A nanobody against an HlyU family regulator, round by round

The target is an HlyU family transcriptional regulator from Reinekea sp., possibly one domain of a longer protein. HlyU itself is best known from Vibrio, where it promotes expression of a haemolysin gene.

Target sequence: MFGWLTKMKTKTPKMPVYEWTEYKGYRICAAPTAEGSQYRVGGIIEKDGEILRSHTFIRADVMPSATEASAISLSKARLMVDQLGDRVFSE

The site is mostly strand, with loops at its edges. It offers greasy and aromatic surface (Y18, W20, A31, I44, I58), hydroxyl-bearing residues (T33, S54, T56) and charges of both signs (R27, R40 and R59; E46, D48 and E91). The binder is a nanobody, a single antibody domain that reaches its target mainly through three loops, CDR1 to CDR3. Its residues are numbered straight along the chain, not by an antibody scheme.

Starting binder: EVQLQASGGGLVQAGGSLRLSCAASGSSLKALAMAWYRQSPGKERELVAKSFPVVTSYADSVKGRFTISNDAAKNTVDLQMNSLKPEDTAVYYCNAEYLLKSDPDGKLESVWGQGTQVTVSS

The predicted pose of the binder on its target:
């Protein structure tokens, strides 16, 4: 859909499907997992400081669109940051 | 049972290079993510680099010097370490994360390899 204007000023310069986004001092990235013709919600939450801490999550939600799975994955990541903060790295 | 075997450590002069390799075996489950961590004496284990299908991440201290690569055909993940510094001296550990069964809010299971020592002399 947002391929209009050909390849000009789009935000997908090389079609890396997923990009890191900053949220409240964390960085988050959607990383949906392909399962047949569907995509499972999942992603990565990181915080870099004196050491890099990283949490990978996956959820039960699946859907046929990678774009939709990515949006939901980011929403879940933001919710986890909001609810847990640094505890997202506890295990 | 998944087993991870790490290799490639050693002693190298500052500015040198090493390539670490980690092979996963023992299970038909595919790792969702593979990573390299390192730990120096008296410090917490820290993430160095993580490979997730089309996404990679690096600690800021190694960006531009280290490259993680995944070879699905060989079921391996490698860490190419260039421009090594004495601060990179550590035991390096391979990690793989798996999704076990259809857990709706599932934690990934972590599997750790044995460490391999990297020592960078000044």

Every effect on binding described here came out of a structure prediction model; none was measured at the bench. Each round altered one or two residues of the current lead, and a variant replaced that lead only if it was predicted to bind better.

1. The first change was L108M, in CDR3, where the binder's L108 packed against target T56. For this binder, L108M was predicted to be binding-neutral, and the starting design stayed the current lead. M108 kept the contact with T56. Two framework interactions dropped out of the model: a backbone hydrogen bond from binder D60 to target D48, and a close approach of like charges between binder K63 and target R27. Leucine and methionine are both greasy and similar in size, which probably explains the small effect.

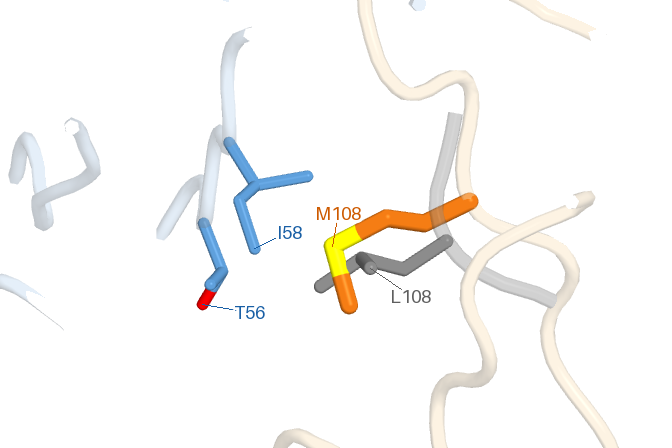
Close-up of L108M, with the old side chain in gray, the new one in orange and target residues T56 and I58 in blue. These views use one predicted model apiece and draw its polar contacts as dashes; a bond that most other predictions lack is treated as absent in the text.

2. Next came P104G/K107R, both in CDR3. For the P104G/K107R variant, the predicted strength of binding persisted, and the lead was unchanged. P104 had only grazed target A60, and G104 did little more, touching R40 and A60 lightly. K107 had brushed target E91, while R107 made no lasting contact. Binder E44, in the framework, picked up a salt bridge with target R53, without visible benefit. Neither side chain had much contact to lose, so a flat result is unsurprising.

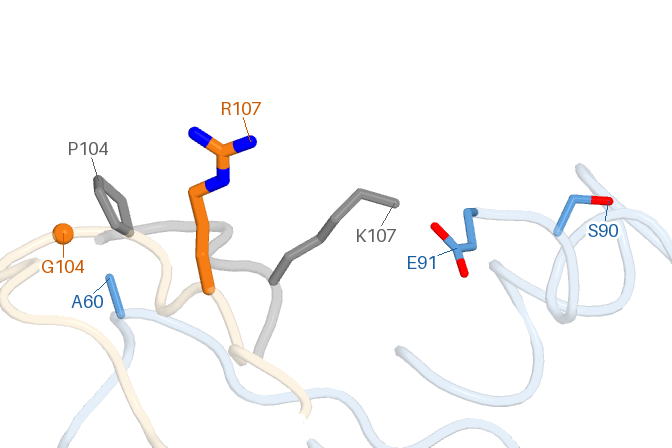
Close-up of P104G and K107R, with target residues A60, S90 and E91.

3. K50N altered the first part of CDR2, where the binder's K50 hydrogen-bonded to both S54 and T56 of the target. Computed affinity after K50N stood far below that of the current lead, so the lysine stayed. N50 kept the bond to S54 but lost the one to T56. Packing of binder A59 on target L52 and of binder L99 on target I58 also went, as did the D60 backbone bond to D48. Asparagine is shorter and uncharged, so it probably could not replace the long lysine here.

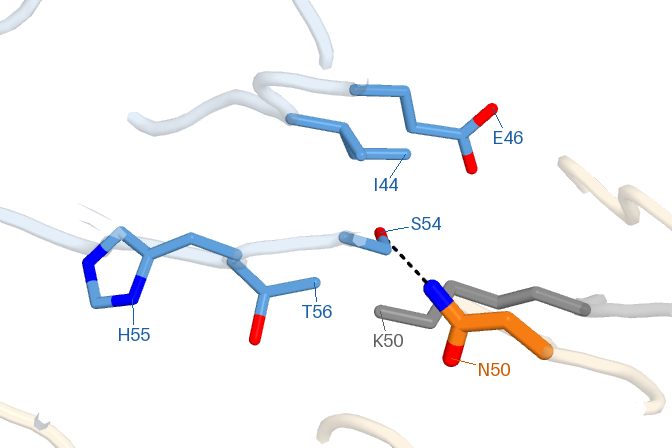
Close-up of K50N, with target residues I44, E46, S54, H55 and T56.

4. Y58F/K107S paired a change late in CDR2 with one in CDR3. With Y58F/K107S on board, the binder's engagement with the target was predicted to be preserved, and the lead stood. Residue 58 hydrogen-bonded to target R27 through its backbone, and F58 kept that bond. K107 lost its light touch on E91 when it became serine. The tyrosine's hydroxyl had no recorded role at the interface, so removing it probably cost little.

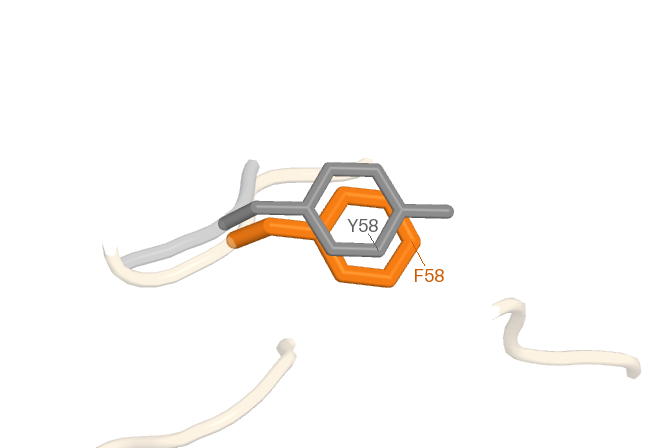
Close-up of Y58F, where no target residue lies close enough to be drawn.

5. G106N put a polar side chain in CDR3, where G106 had only skimmed target I58. Despite G106N, the modelled interaction was undisturbed, and the lead was kept. N106 brushed R40, I58, R59 and A60 of the target, but none of these became a firm contact. The wider reach evidently added no predicted strength, perhaps because light touches contribute little.

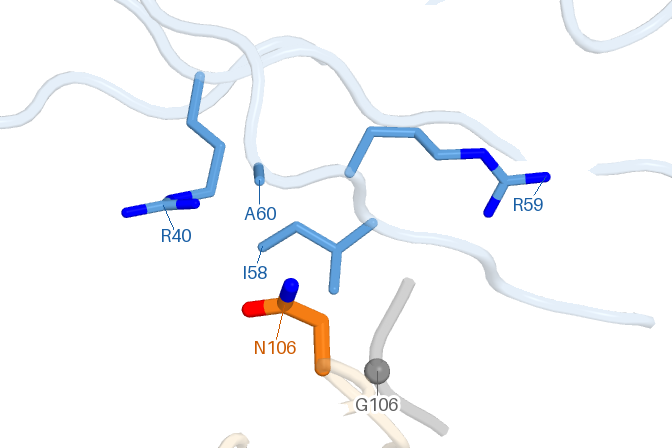
Close-up of G106N, with target residues R40, I58, R59 and A60.

6. P53N changed the middle of CDR2, at a proline with no steady contact to the target. The effect of P53N on predicted binding, judged against the current lead, was a large improvement, and N53 was carried forward. Its side chain hydrogen-bonded to the backbone of target A31 and P32 and to target T33. Neighboring F52 also gained packing on target G43. The A59 and D60 contacts lost in round 3 vanished here too, so their absence alone does not condemn a variant. The likely reason for the gain is that asparagine can hydrogen-bond through its side chain and proline cannot.

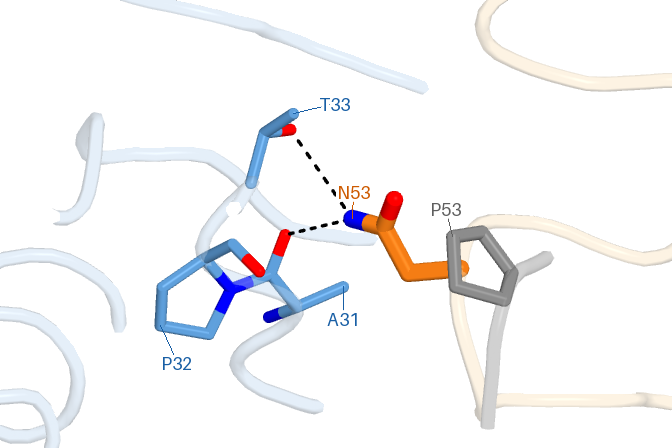
Close-up of P53N, with target residues A31, P32 and T33.

7. S57I, also in CDR2, was made on the new lead. There the binder's S57 packed on target W20 and hydrogen-bonded to target E46. For this binder, S57I was predicted to hinder binding, by a plain margin, and serine was retained. I57 still packed on W20 but lost the bond to E46. The N53 bond to T33 disappeared as well, along with the K63 approach to R27. Isoleucine's side chain cannot hydrogen-bond, so it probably left the acidic E46 without a partner.

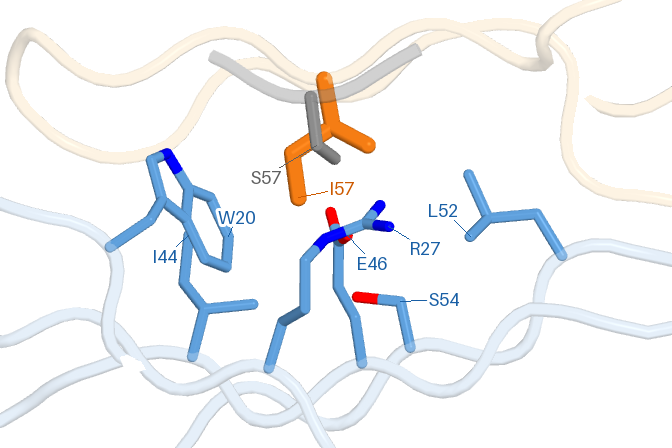
Close-up of S57I, with target residues W20, R27, I44, E46, L52 and S54.

8. Y58D returned to the end of CDR2, where Y58 now only grazed target R27 and L52. For the Y58D variant, the computed strength of binding persisted, and the lead did not change. D58 grazed the same two residues. An acid near an arginine might have been expected to help, but no salt bridge appeared in the model. The side chain at 58 seems to sit too loosely against the target for its chemistry to matter much.

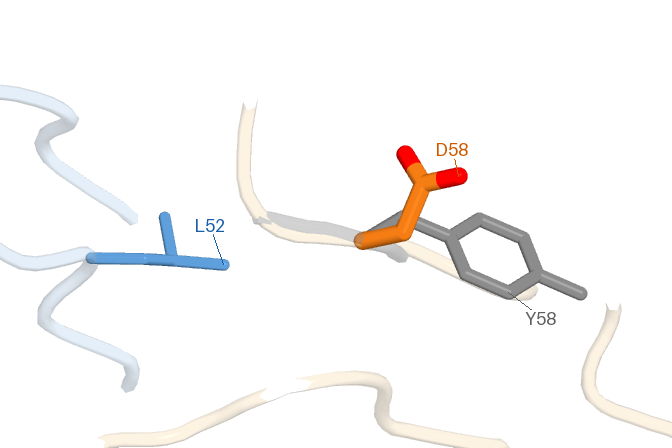
Close-up of Y58D, with target residue L52.

9. V55F enlarged a CDR2 residue surrounded by the target: V55 packed on Y18, W20, C29, A31 and I44. Predicted affinity after V55F stood far below that of the current lead, and valine was kept. F55 held on to Y18, C29 and A31 but lost W20 and I44. Binder L32 also came off target I58, and N53 lost its bond to T33. The phenyl ring is much bulkier than valine and was probably too large for this spot.

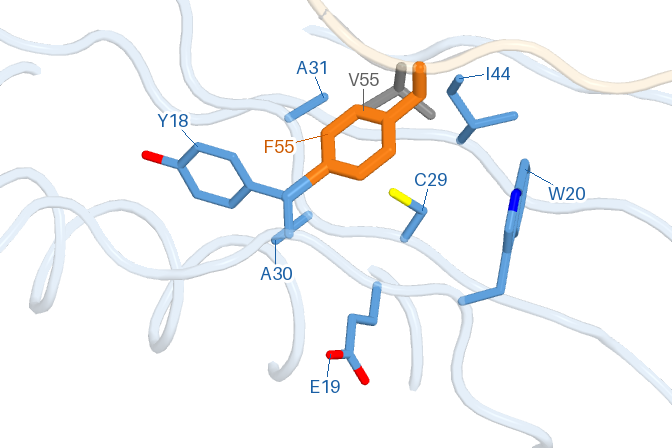
Close-up of V55F, with target residues Y18, E19, W20, C29, A30, A31 and I44.

10. V54G/E109P joined a CDR2 change to one in CDR3. V54 packed on target Y18, while E109 had no steady contact. With V54G/E109P in place, the binder's engagement with the target was predicted to be enhanced, by a plain margin, and both changes were carried forward. G54 gave up the Y18 contact, and P109 made none. Nearby, F52 gained packing on target I58 and N53 on target A31. Glycine's lack of a side chain may have let the loop settle more closely, but the two changes were never separated, so neither can claim the gain.

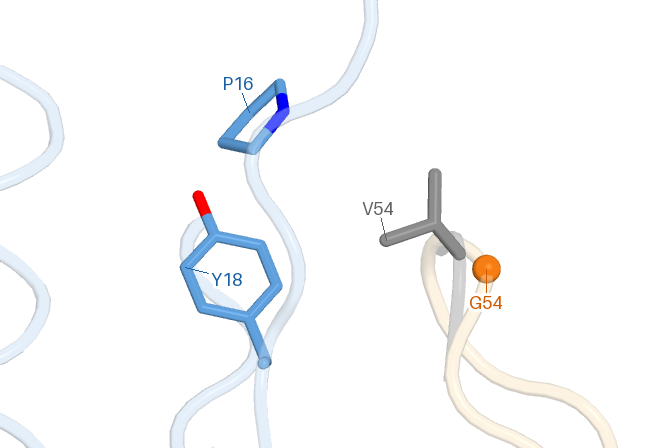
Close-up of V54G, with target residues P16 and Y18.

11. V55L/Y58N altered two CDR2 positions in the new lead. Due to V55L/Y58N, the modelled interaction was undermined, plainly though not drastically, and the lead remained. L55 kept W20, C29, A31 and I44 but lost Y18. N58 made a backbone hydrogen bond to target R27, and contacts from binder A59 and D60 to target L52 and D48 returned, all without rescuing the variant. Leucine is larger than valine, so crowding is again a plausible cause, though the pairing leaves some doubt.

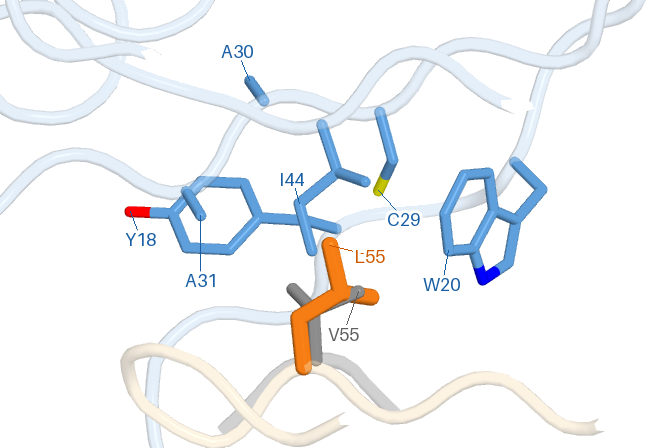
Close-up of V55L, with target residues Y18, W20, C29, A30, A31 and I44.

12. S57L/P104G combined a greasy replacement in CDR2 with a glycine in CDR3. The effect of S57L/P104G on predicted binding, judged against the current lead, was a large reduction, and neither change was kept. L57 packed on target W20, I44 and L52, more greasy contact than serine had made, but it lost the hydrogen bond to target E46. F52 came off I58, and the backbone bond from the binder's own T56 to target W20 was lost. G104 still made only light touches. The missing polar partner for E46 is the likelier cause, as in round 7, though the pair was not split.

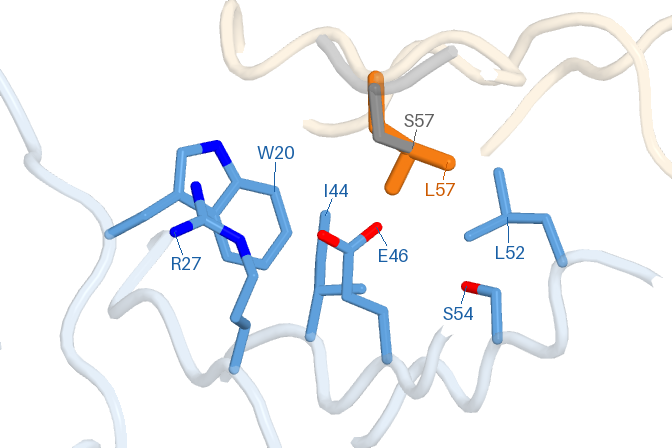
Close-up of S57L, with target residues W20, R27, I44, E46, L52 and S54.

13. K30S/L100I touched CDR1 and CDR3 at two residues without steady target contacts. For this binder, K30S/L100I was predicted to be binding-neutral, and the lead held. Neither S30 nor I100 formed a contact. With nothing at the interface lost or gained, there was little reason for the prediction to move.

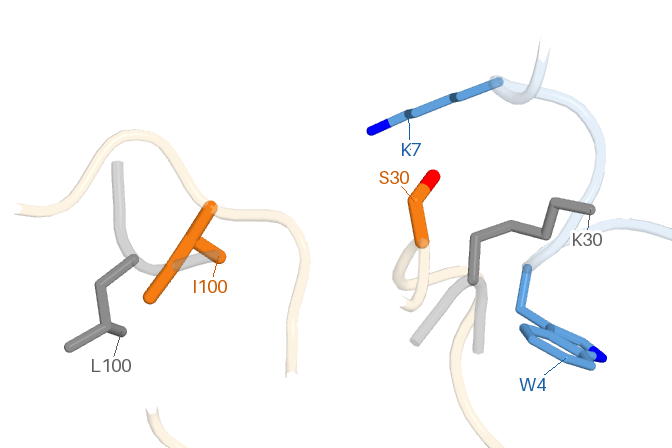
Close-up of K30S and L100I, with target residues W4 and K7.

14. K101D/S110R changed two more CDR3 residues that had no steady contact with the target. For the K101D/S110R variant, the predicted strength of binding persisted, and the lead stayed put. D101 remained without a contact, whereas R110 formed a salt bridge with target E91, as opposite charges can. That bridge brought no visible gain. The contacts do not say whether it was worth little or was offset by K101D.

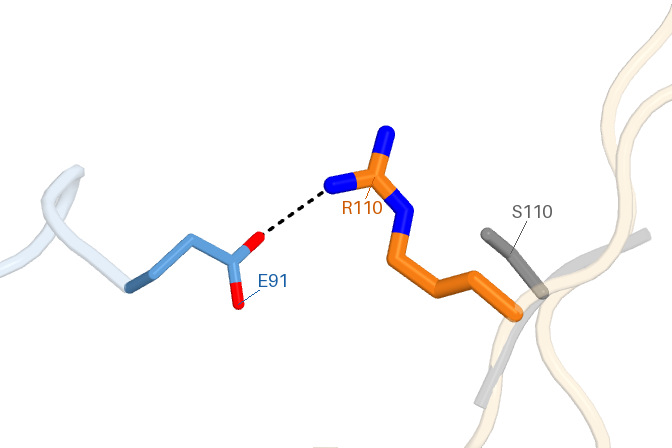
Close-up of S110R, with target residue E91.

15. F52D/Y58I altered CDR2 at its most buried-looking aromatic and at the loosely held residue 58. Computed affinity after F52D/Y58I stood far below that of the current lead, and both changes were dropped. F52 had packed on target A31, G43, I44, T56 and I58; D52 kept only I44 and added a hydrogen bond to T56. N53 also lost its packing on A31 and its bond to T33. A small charged side chain is a poor substitute for an aromatic one on greasy surface. That probably explains most of the loss, since Y58D alone had been neutral, but Y58I was not tested by itself.

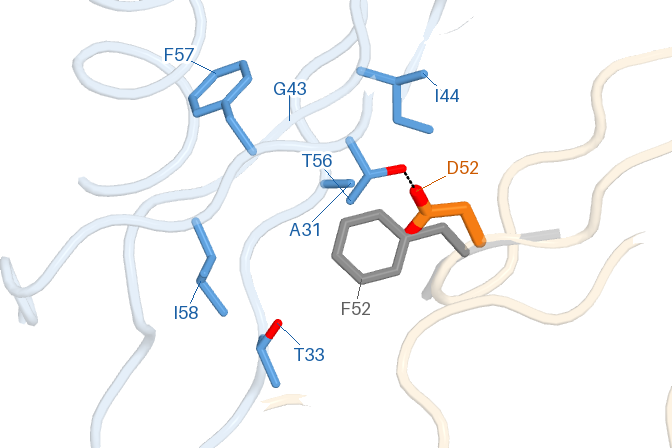
Close-up of F52D, with target residues A31, T33, G43, I44, T56, F57 and I58.

16. P104S went back to CDR3, where P104 lightly touched target I58, R59 and A60. With P104S, the binder's engagement with the target was predicted to be preserved, and the lead was unchanged. S104 formed a backbone-to-backbone hydrogen bond with I58, yet this did not raise the prediction. The contacts do not explain why the extra bond counted for so little.

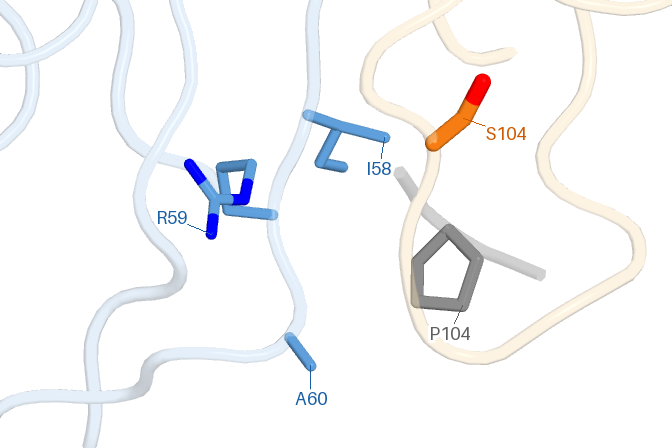
Close-up of P104S, with target residues I58, R59 and A60.

The best design overall was therefore the lead from round 10, which carries P53N, V54G and E109P and is predicted to bind far better than the starting binder.

Final binder: EVQLQASGGGLVQAGGSLRLSCAASGSSLKALAMAWYRQSPGKERELVAKSFNGVTSYADSVKGRFTISNDAAKNTVDLQMNSLKPEDTAVYYCNAEYLLKSDPDGKLPSVWGQGTQVTVSS

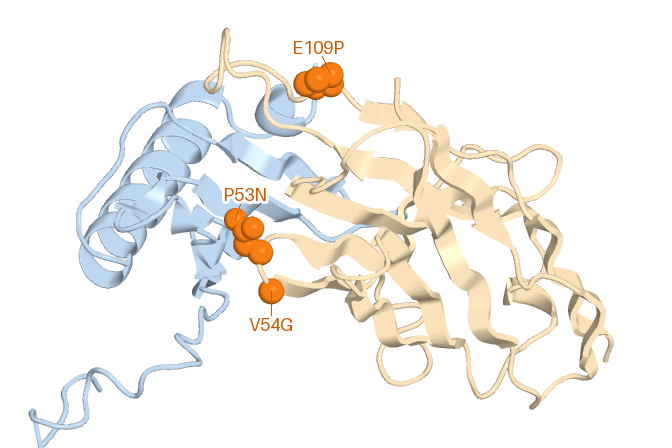
The whole final complex, with the target in pale blue, the binder in pale orange and the side chains that differ from the start shown as orange spheres.

What this target wants, as far as the predictions go, is a well-fitted CDR2. Position 53 favors a side chain that can hydrogen-bond, and asparagine there reaches A31, P32 and T33. Position 50 favors a long, positively charged lysine that bonds to both S54 and T56. Position 57 favors a small polar residue that pairs with E46 while resting on W20; both greasy replacements did worse, one of them alongside another change. Position 55 favors a compact greasy residue: phenylalanine was predicted to be much worse, and leucine, tested with Y58N, was also worse. Position 52 favors a large aromatic over A31, G43, I44, T56 and I58, although the evidence against aspartate comes from a pair.

Glycine at 54 and proline at 109 are favored only as a pair. Residues 58, 104, 106 and 108 tolerated change wherever the result could be read cleanly, so they look like poor places to seek large gains. L32, L47, L99 and D105 also touch the target in the final model, D105 through a salt bridge with R59, but they were never varied, so their importance is untested.

The predictions advise against bulk at 55, against trading the hydrogen bond at 57 for more greasy contact, and against charge in place of the aromatic at 52. They also caution against counting contacts: new salt bridges at the edge, to R53 and E91, came with no predicted gain, while giving up the Y18 contact at 54 accompanied an improvement.